User: The target is a dehydrogenase: MTITLPTTPSFDLTGKRALVTGASSGIGLACATALARAGAHVTLVARRAGQLDALGQAFAREGLDADTLPLDITNLPALEREITVRDPFDIVVNSAGLARHSPAVETLVEDYDQVFSLNVKAAYFLFQYVARKLIEAGKPGSLISISSQMAHVGGIDRAVYCASKHAVEGFTKAMAIEWGKHNIRVNTLCPTFIKTDLTAVTFNDPEKRAWIERHIKLNRVGEVEDLMGAVVYLASAASAMVTGTSLKVDGGWTAE

The starting nanobody, numbered sequentially, is: QVQLQESGGGLVQAGGSLRLSCTASGRPVSDFDMGWFRQAPGKEREFVATVSRIGGSTDYADSVKGRFTISRDNAKNTVYLQMNSLKPEDTAVYYCAAIKVDFDEAQTVTFYWGQGTQVTVSS

Co-folded model of the target and the binder:
Amino acid sequence: MTITLPTTPSFDLTGKRALVTGASSGIGLACATALARAGAHVTLVARRAGQLDALGQAFAREGLDADTLPLDITNLPALEREITVRDPFDIVVNSAGLARHSPAVETLVEDYDQVFSLNVKAAYFLFQYVARKLIEAGKPGSLISISSQMAHVGGIDRAVYCASKHAVEGFTKAMAIEWGKHNIRVNTLCPTFIKTDLTAVTFNDPEKRAWIERHIKLNRVGEVEDLMGAVVYLASAASAMVTGTSLKVDGGWTAE
Amino acid sequence: QVQLQESGGGLVQAGGSLRLSCTASGRPVSDFDMGWFRQAPGKEREFVATVSRIGGSTDYADSVKGRFTISRDNAKNTVYLQMNSLKPEDTAVYYCAAIKVDFDEAQTVTFYWGQGTQVTVSS
């Protein structure tokens, strides 16, 4: 009697091309690093060339395979050109996002437009342009948005931001349905509070930190490393049946 | 901009009970996670109890668990703290807080405080 045991599909991204927006800091930087450490070639996208140059040098010092692309992704003609002239991206992580909070009755039209232009419109067309290249090449793909708990609930002074993240969850499901036949998966990743340079002010306040930790069932704030495994999972063959979903990495915050 | 007004503090003998109230104006209590904190003389302000905005779940400091109960009445725009089996170590100024949590890229937490109400428990 011979028993053949199944093998875990690979998490290896060798030979894959990844595009990461919002790559210069925080969660985007960690996601880009995770993909590169798993073997992917990573194109690092952010608006400011100086920040990208420093990041590119950090990747080079560690032997990680990356190039930089200074680009405002709300410039859709430029975004389309940059994607079109390149070999198809097998993986996208969209970590670019923006908030302009106000009471709903006081929301400025300009702030509404800025938030939607980046969080919704640019995100939508980024996925469209990448998916078009993949479909034309007959290649599978994995398209990932960094979302928020605000994509599933409301919040005071957050009407535009919440609407933008709900919109991303909406088109994620629709794109997953349409592109499943092309083996292009579309998902979101929803972190909890994650310690970054941007969020350090909150976590250096002992009273705020203690309050946050009481609400995270695993009793600690998240680190960027807590997301790095999830992004490699969603990017790799290990998640081949995962599409159209919202993966929460929130230490149990939303379980109740 | 929410404003909070505590009431119901006072002097009580050990073993007694008090009910604190926190009435909000400007914004509904249902917009916030709501909490009670306390500060004894010479000590740091400490967490007592919270009730979440979504789902209404509650949490308590170990020192008050089983003795204190937080509740929310959205129709009256009020949060309560029922304090039973009071001990002298419960003596403090009690503060109501409305807590706004931002799950955006900045991930901020903002506390809006009331003025506080004194609770004194005599032995």

Every effect on binding discussed here, like every structure, comes from computation rather than experiment. What do the nanobody mutations D33G and A106L do?

Expert: They are predicted to impair binding severely. Nanobody D33 in CDR1 originally rests against target W211, while A106 in CDR3 only grazes L198, T199 and T202. Glycine removes a contacting side chain and leucine adds bulk, but the mutant has no reliable pose to show which matters.

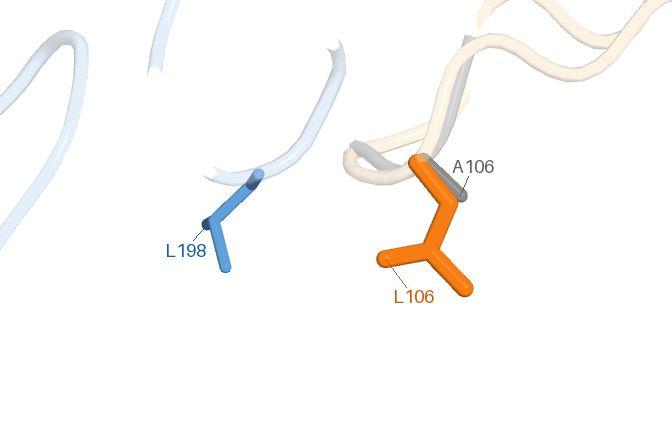
A106L is shown near L198, with the old side chain gray, the new one orange and the target blue. Throughout, dashed lines are the polar contacts of just the one model drawn; the text follows the consensus of the predictions, so the two can differ.

User: What about K100D with T108M, both in CDR3?

Expert: Predicted binding is greatly impaired. Nanobody K100 lies against target I156 and forms a salt bridge with D157, though it also sits near the like-charged R158. T108 hardly meets the target. With no dependable pose, the charge reversal and the methionine cannot be judged separately.

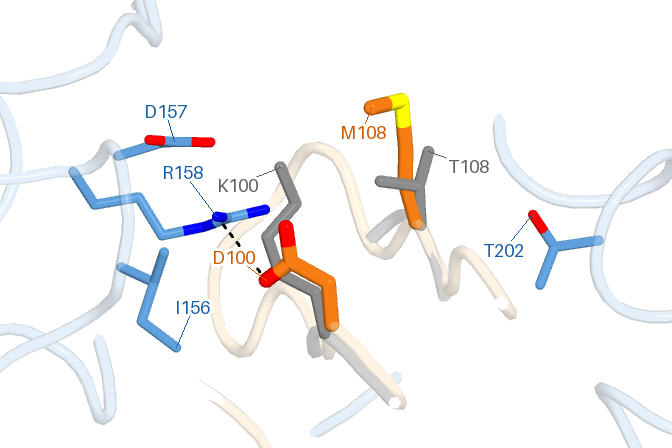
K100D and T108M appear with target I156, D157, R158 and T202.

User: And D59T with F111L?

Expert: This pair is expected to impair binding sharply. Threonine cannot keep the salt bridge from D59 in CDR2 to target R214, and leucine lacks the ring that F111 in CDR3 lays against target K208 and W211. Either loss could matter, but the mutant's placement is uncertain.

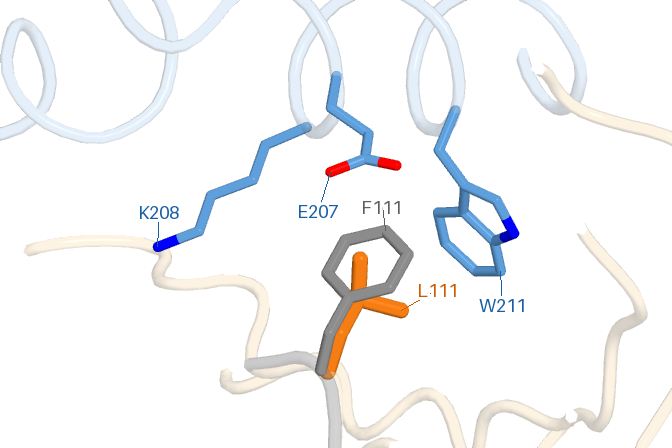
F111L is overlaid on the earlier pose beside target E207, K208 and W211.

User: How does S52R with D104S fare?

Expert: It is predicted to improve binding, and becomes the incumbent. In CDR2, S52 has no lasting contact, whereas arginine reaches target H215 and pairs with E256, despite the nearby positive K217. In CDR3, S104 gives up the aspartate's contact with target A99 but retains the hydrogen bond to H101 and packing on Y161. Nanobody D102 also gains a hydrogen bond to H101. The arginine's reach plausibly helps, though neither mutation is tested alone.

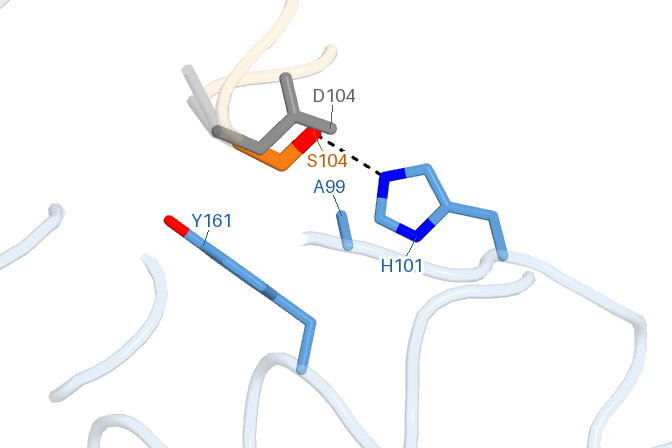
D104S is shown with target A99, H101 and Y161.

User: What happens with D31F, K100D and A106I?

Expert: Modelled binding improves, so all three carry forward. F31 in CDR1 offers target I156 a hydrophobic partner in place of an acid. D100 exchanges the lysine's salt bridge with target D157 for one with R158, turning a likely repulsion into an attraction. I106 only brushes the target. K100D also appeared in the poor mutant with T108M, so its accompanying changes seem to matter.

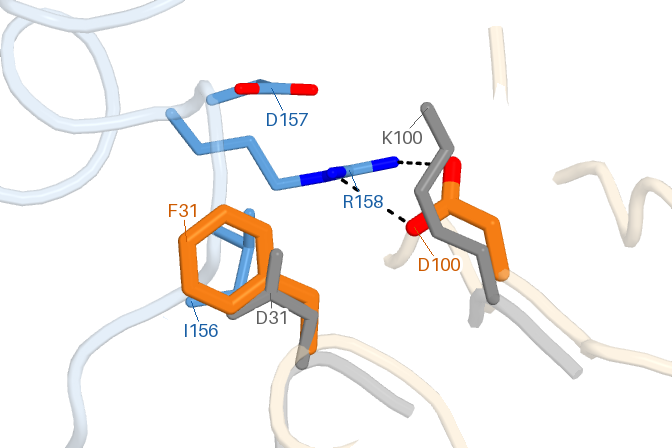
K100D and D31F appear beside target I156, D157 and R158.

User: What about R27N and S104T?

Expert: Together they are predicted to impair binding. Asparagine loses the salt bridge from R27 in CDR1 to target D157. T104 touches more of the target, including A99 and R158, but lacks serine's hydrogen bond to H101, and nanobody E105 loses its bridge to K165. The added packing apparently cannot replace those polar contacts.

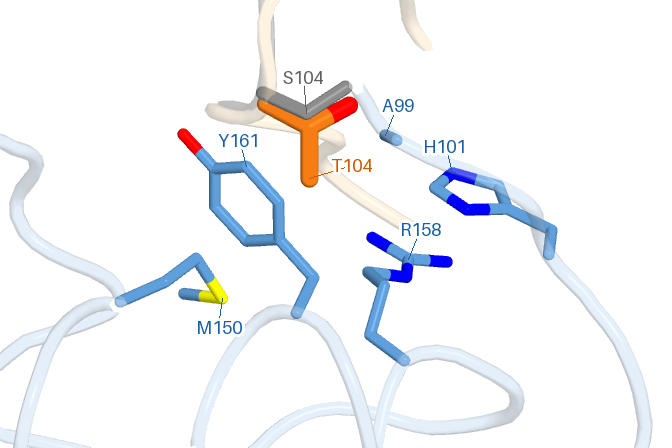
S104T is shown among target A99, H101, R158 and Y161.

User: And D33S, V101I and F103I?

Expert: The prediction is a large impairment of binding. In the incumbent, D33 touches target W211, CDR3 residues V101 and F103 both meet F193 and W253, and F103 also reaches Q149 and M150. Both isoleucines preserve hydrophobicity while changing shape, but without a trustworthy pose the cause stays open.

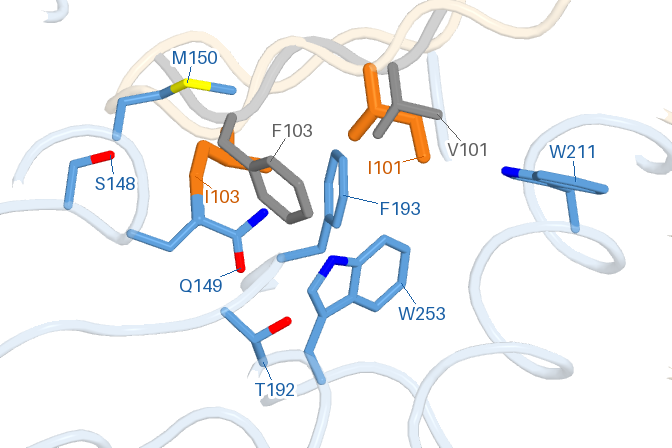
F103I and V101I appear with target Q149, M150, F193 and W253.

User: What do S57V and I99P do?

Expert: They are expected to impair binding heavily, and no convincing pose emerges. S57 in CDR2 only skims target E256, while nanobody I99 rests on W211. Proline restricts the backbone and might distort the start of CDR3, though valine could contribute too.

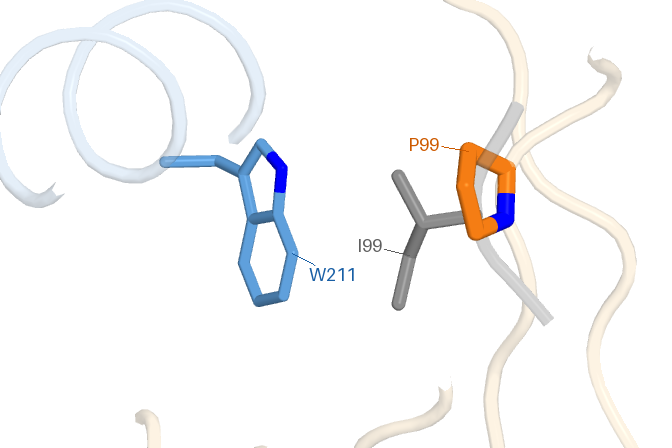
I99P is overlaid on the earlier pose next to target W211.

User: How about E105Y with T108Y?

Expert: Computed binding is badly impaired. Nanobody E105 touches target G97, hydrogen-bonds to Y161 and forms a salt bridge with K165. Tyrosine reaches L198 and bonds to Y161 through its backbone, but has no charge for K165. Y108 adds a hydrogen bond to target R158, which seemingly cannot compensate.

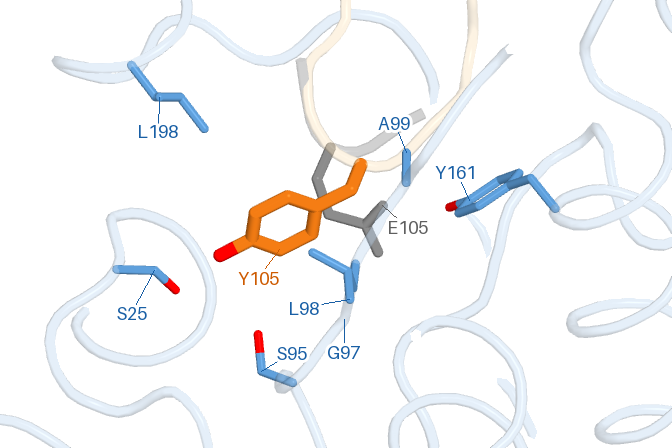
E105Y is shown with target G97, Y161 and L198.

User: And E105D with T108K?

Expert: This mutant is predicted to impair binding. Aspartate retains the charge and the hydrogen bond to target Y161, yet loses the packing against that ring and the bridge to K165. K108, like threonine, scarcely touches the target. Position 105 therefore seems to need length as well as charge.

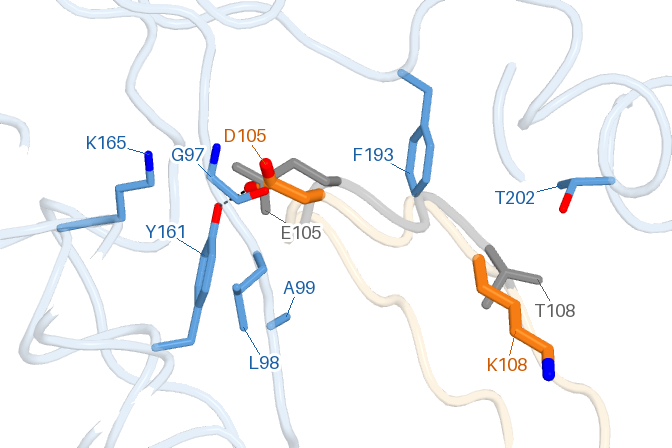
E105D and T108K appear with target G97, Y161, K165 and T202.

User: What about R52G, V101M and D102E?

Expert: A steep impairment of binding is predicted. Glycine forfeits the arginine's contacts with target H215 and E256. Methionine keeps valine's contact with W253 but trades F193 for W211. E102 preserves the hydrogen bond to target H101 and the bridge to R158. Losing the arginine is a plausible cause, though it is not isolated.

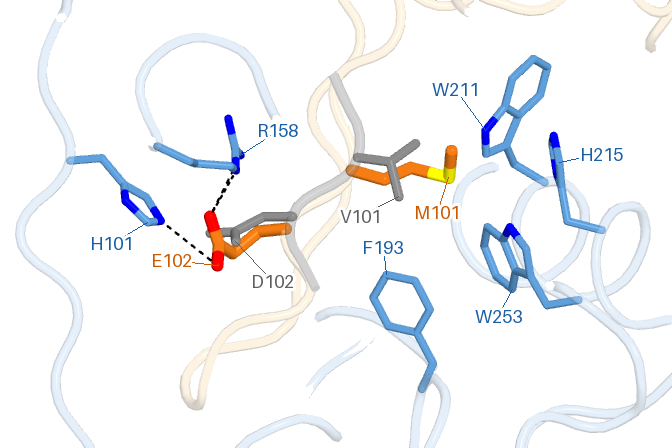
V101M and D102E are shown with target H101, R158, F193, W211 and W253.

User: How do S104G and F111N fare?

Expert: They are expected to impair binding drastically. Glycine removes the hydroxyl that bonds to target H101, and asparagine puts a small polar group where F111 covers K208 and W211. Both are credible costs, but the pose is too uncertain to tell them apart.

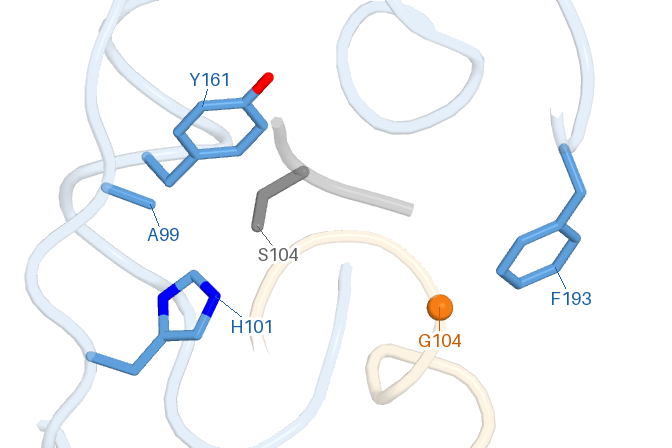
S104G is overlaid on the earlier pose near target H101 and Y161.

User: And F103G with T108K?

Expert: Binding is predicted to improve, making this the incumbent. Glycine gives up the ring's packing on target Q149, M150, F193 and W253, and K108 only grazes T202. Elsewhere, nanobody V101, V109 and F111 gain contacts with target I212, T202 and E207, respectively, while R53 loses its hydrogen bond to the G154 backbone. The mutated residues' own contacts do not explain the gain, but CDR3 may settle differently.

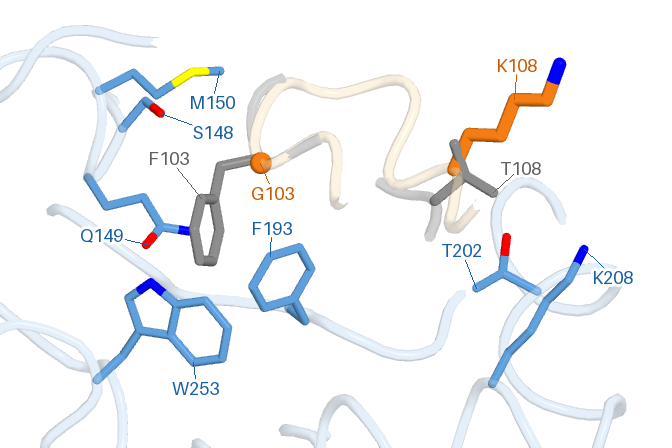
F103G and T108K appear with target Q149, M150, F193, T202 and W253.

User: What about G103F with Q107N?

Expert: Predicted binding is impaired. The restored ring meets target Q149, F193 and W253, but the new contacts of nanobody V101 and F111 disappear. N107 still touches target F193 and T199, yet loses glutamine's hydrogen bonds to the I194 backbone and T202. The shorter amide may fall short of I194, although the ring could share responsibility.

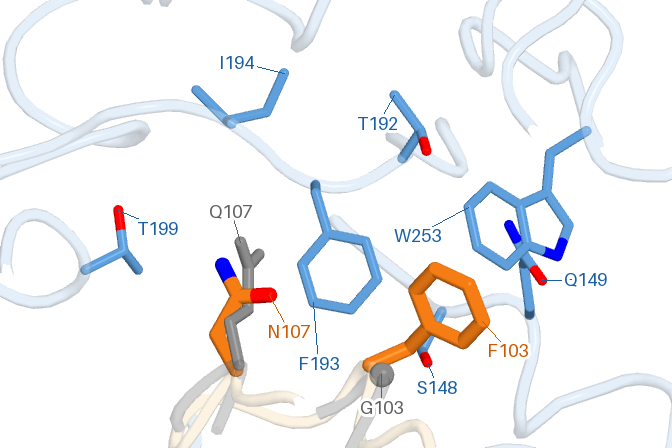
Q107N and G103F are shown with target Q149, F193, I194, T199 and W253.

User: Which design is best overall?

Expert: The incumbent carrying D31F, S52R, K100D, F103G, D104S, A106I and T108K. It is predicted to bind far better than the start, with a confidently modelled interface.

Its sequence is: QVQLQESGGGLVQAGGSLRLSCTASGRPVSFFDMGWFRQAPGKEREFVATVRRIGGSTDYADSVKGRFTISRDNAKNTVYLQMNSLKPEDTAVYYCAAIDVDGSEIQKVTFYWGQGTQVTVSS

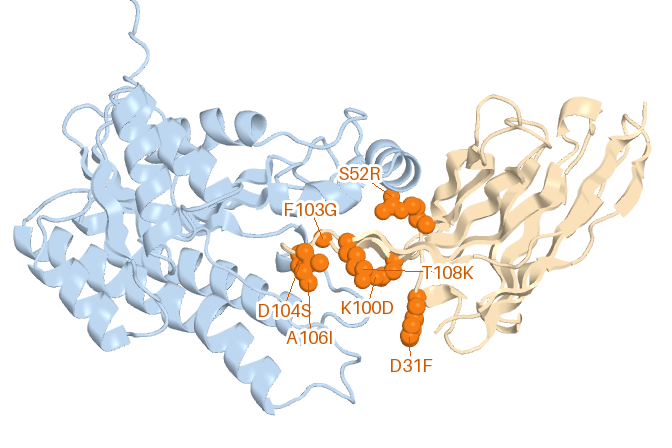
The final complex shows the target in pale blue, the nanobody in pale orange and the mutated side chains as orange spheres.

User: What does this target want from a binder?

Expert: The predictions favor hydrophobic cover on its exposed nonpolar side chains, combined with well-placed charges, although mutations tested in groups leave individual credit uncertain. Nanobody F37, F47, I99 and F111 surround target W211, along with D33. V101 fits against target F193, I212 and W253, and F31 covers I156.

Among charges, they favor acids at nanobody 100 and 102 for target R158, glutamate at 105 for K165 and aspartate at 59 for R214. Arginines at 27 and 45 pair with target D157 and E207, while R52 hydrogen-bonds to H215 in the final model. Serine at 104 and glutamine at 107 supply hydrogen bonds to target H101 and the I194 backbone. Position 103 can do without a ring, at least alongside K108.

The predictions argue against shortening or neutralizing E105, shortening Q107, replacing D33 or F111, removing the arginines at 27 or 52, and introducing proline at 99. Extra packing that comes at the expense of a salt bridge or hydrogen bond tends to fare poorly.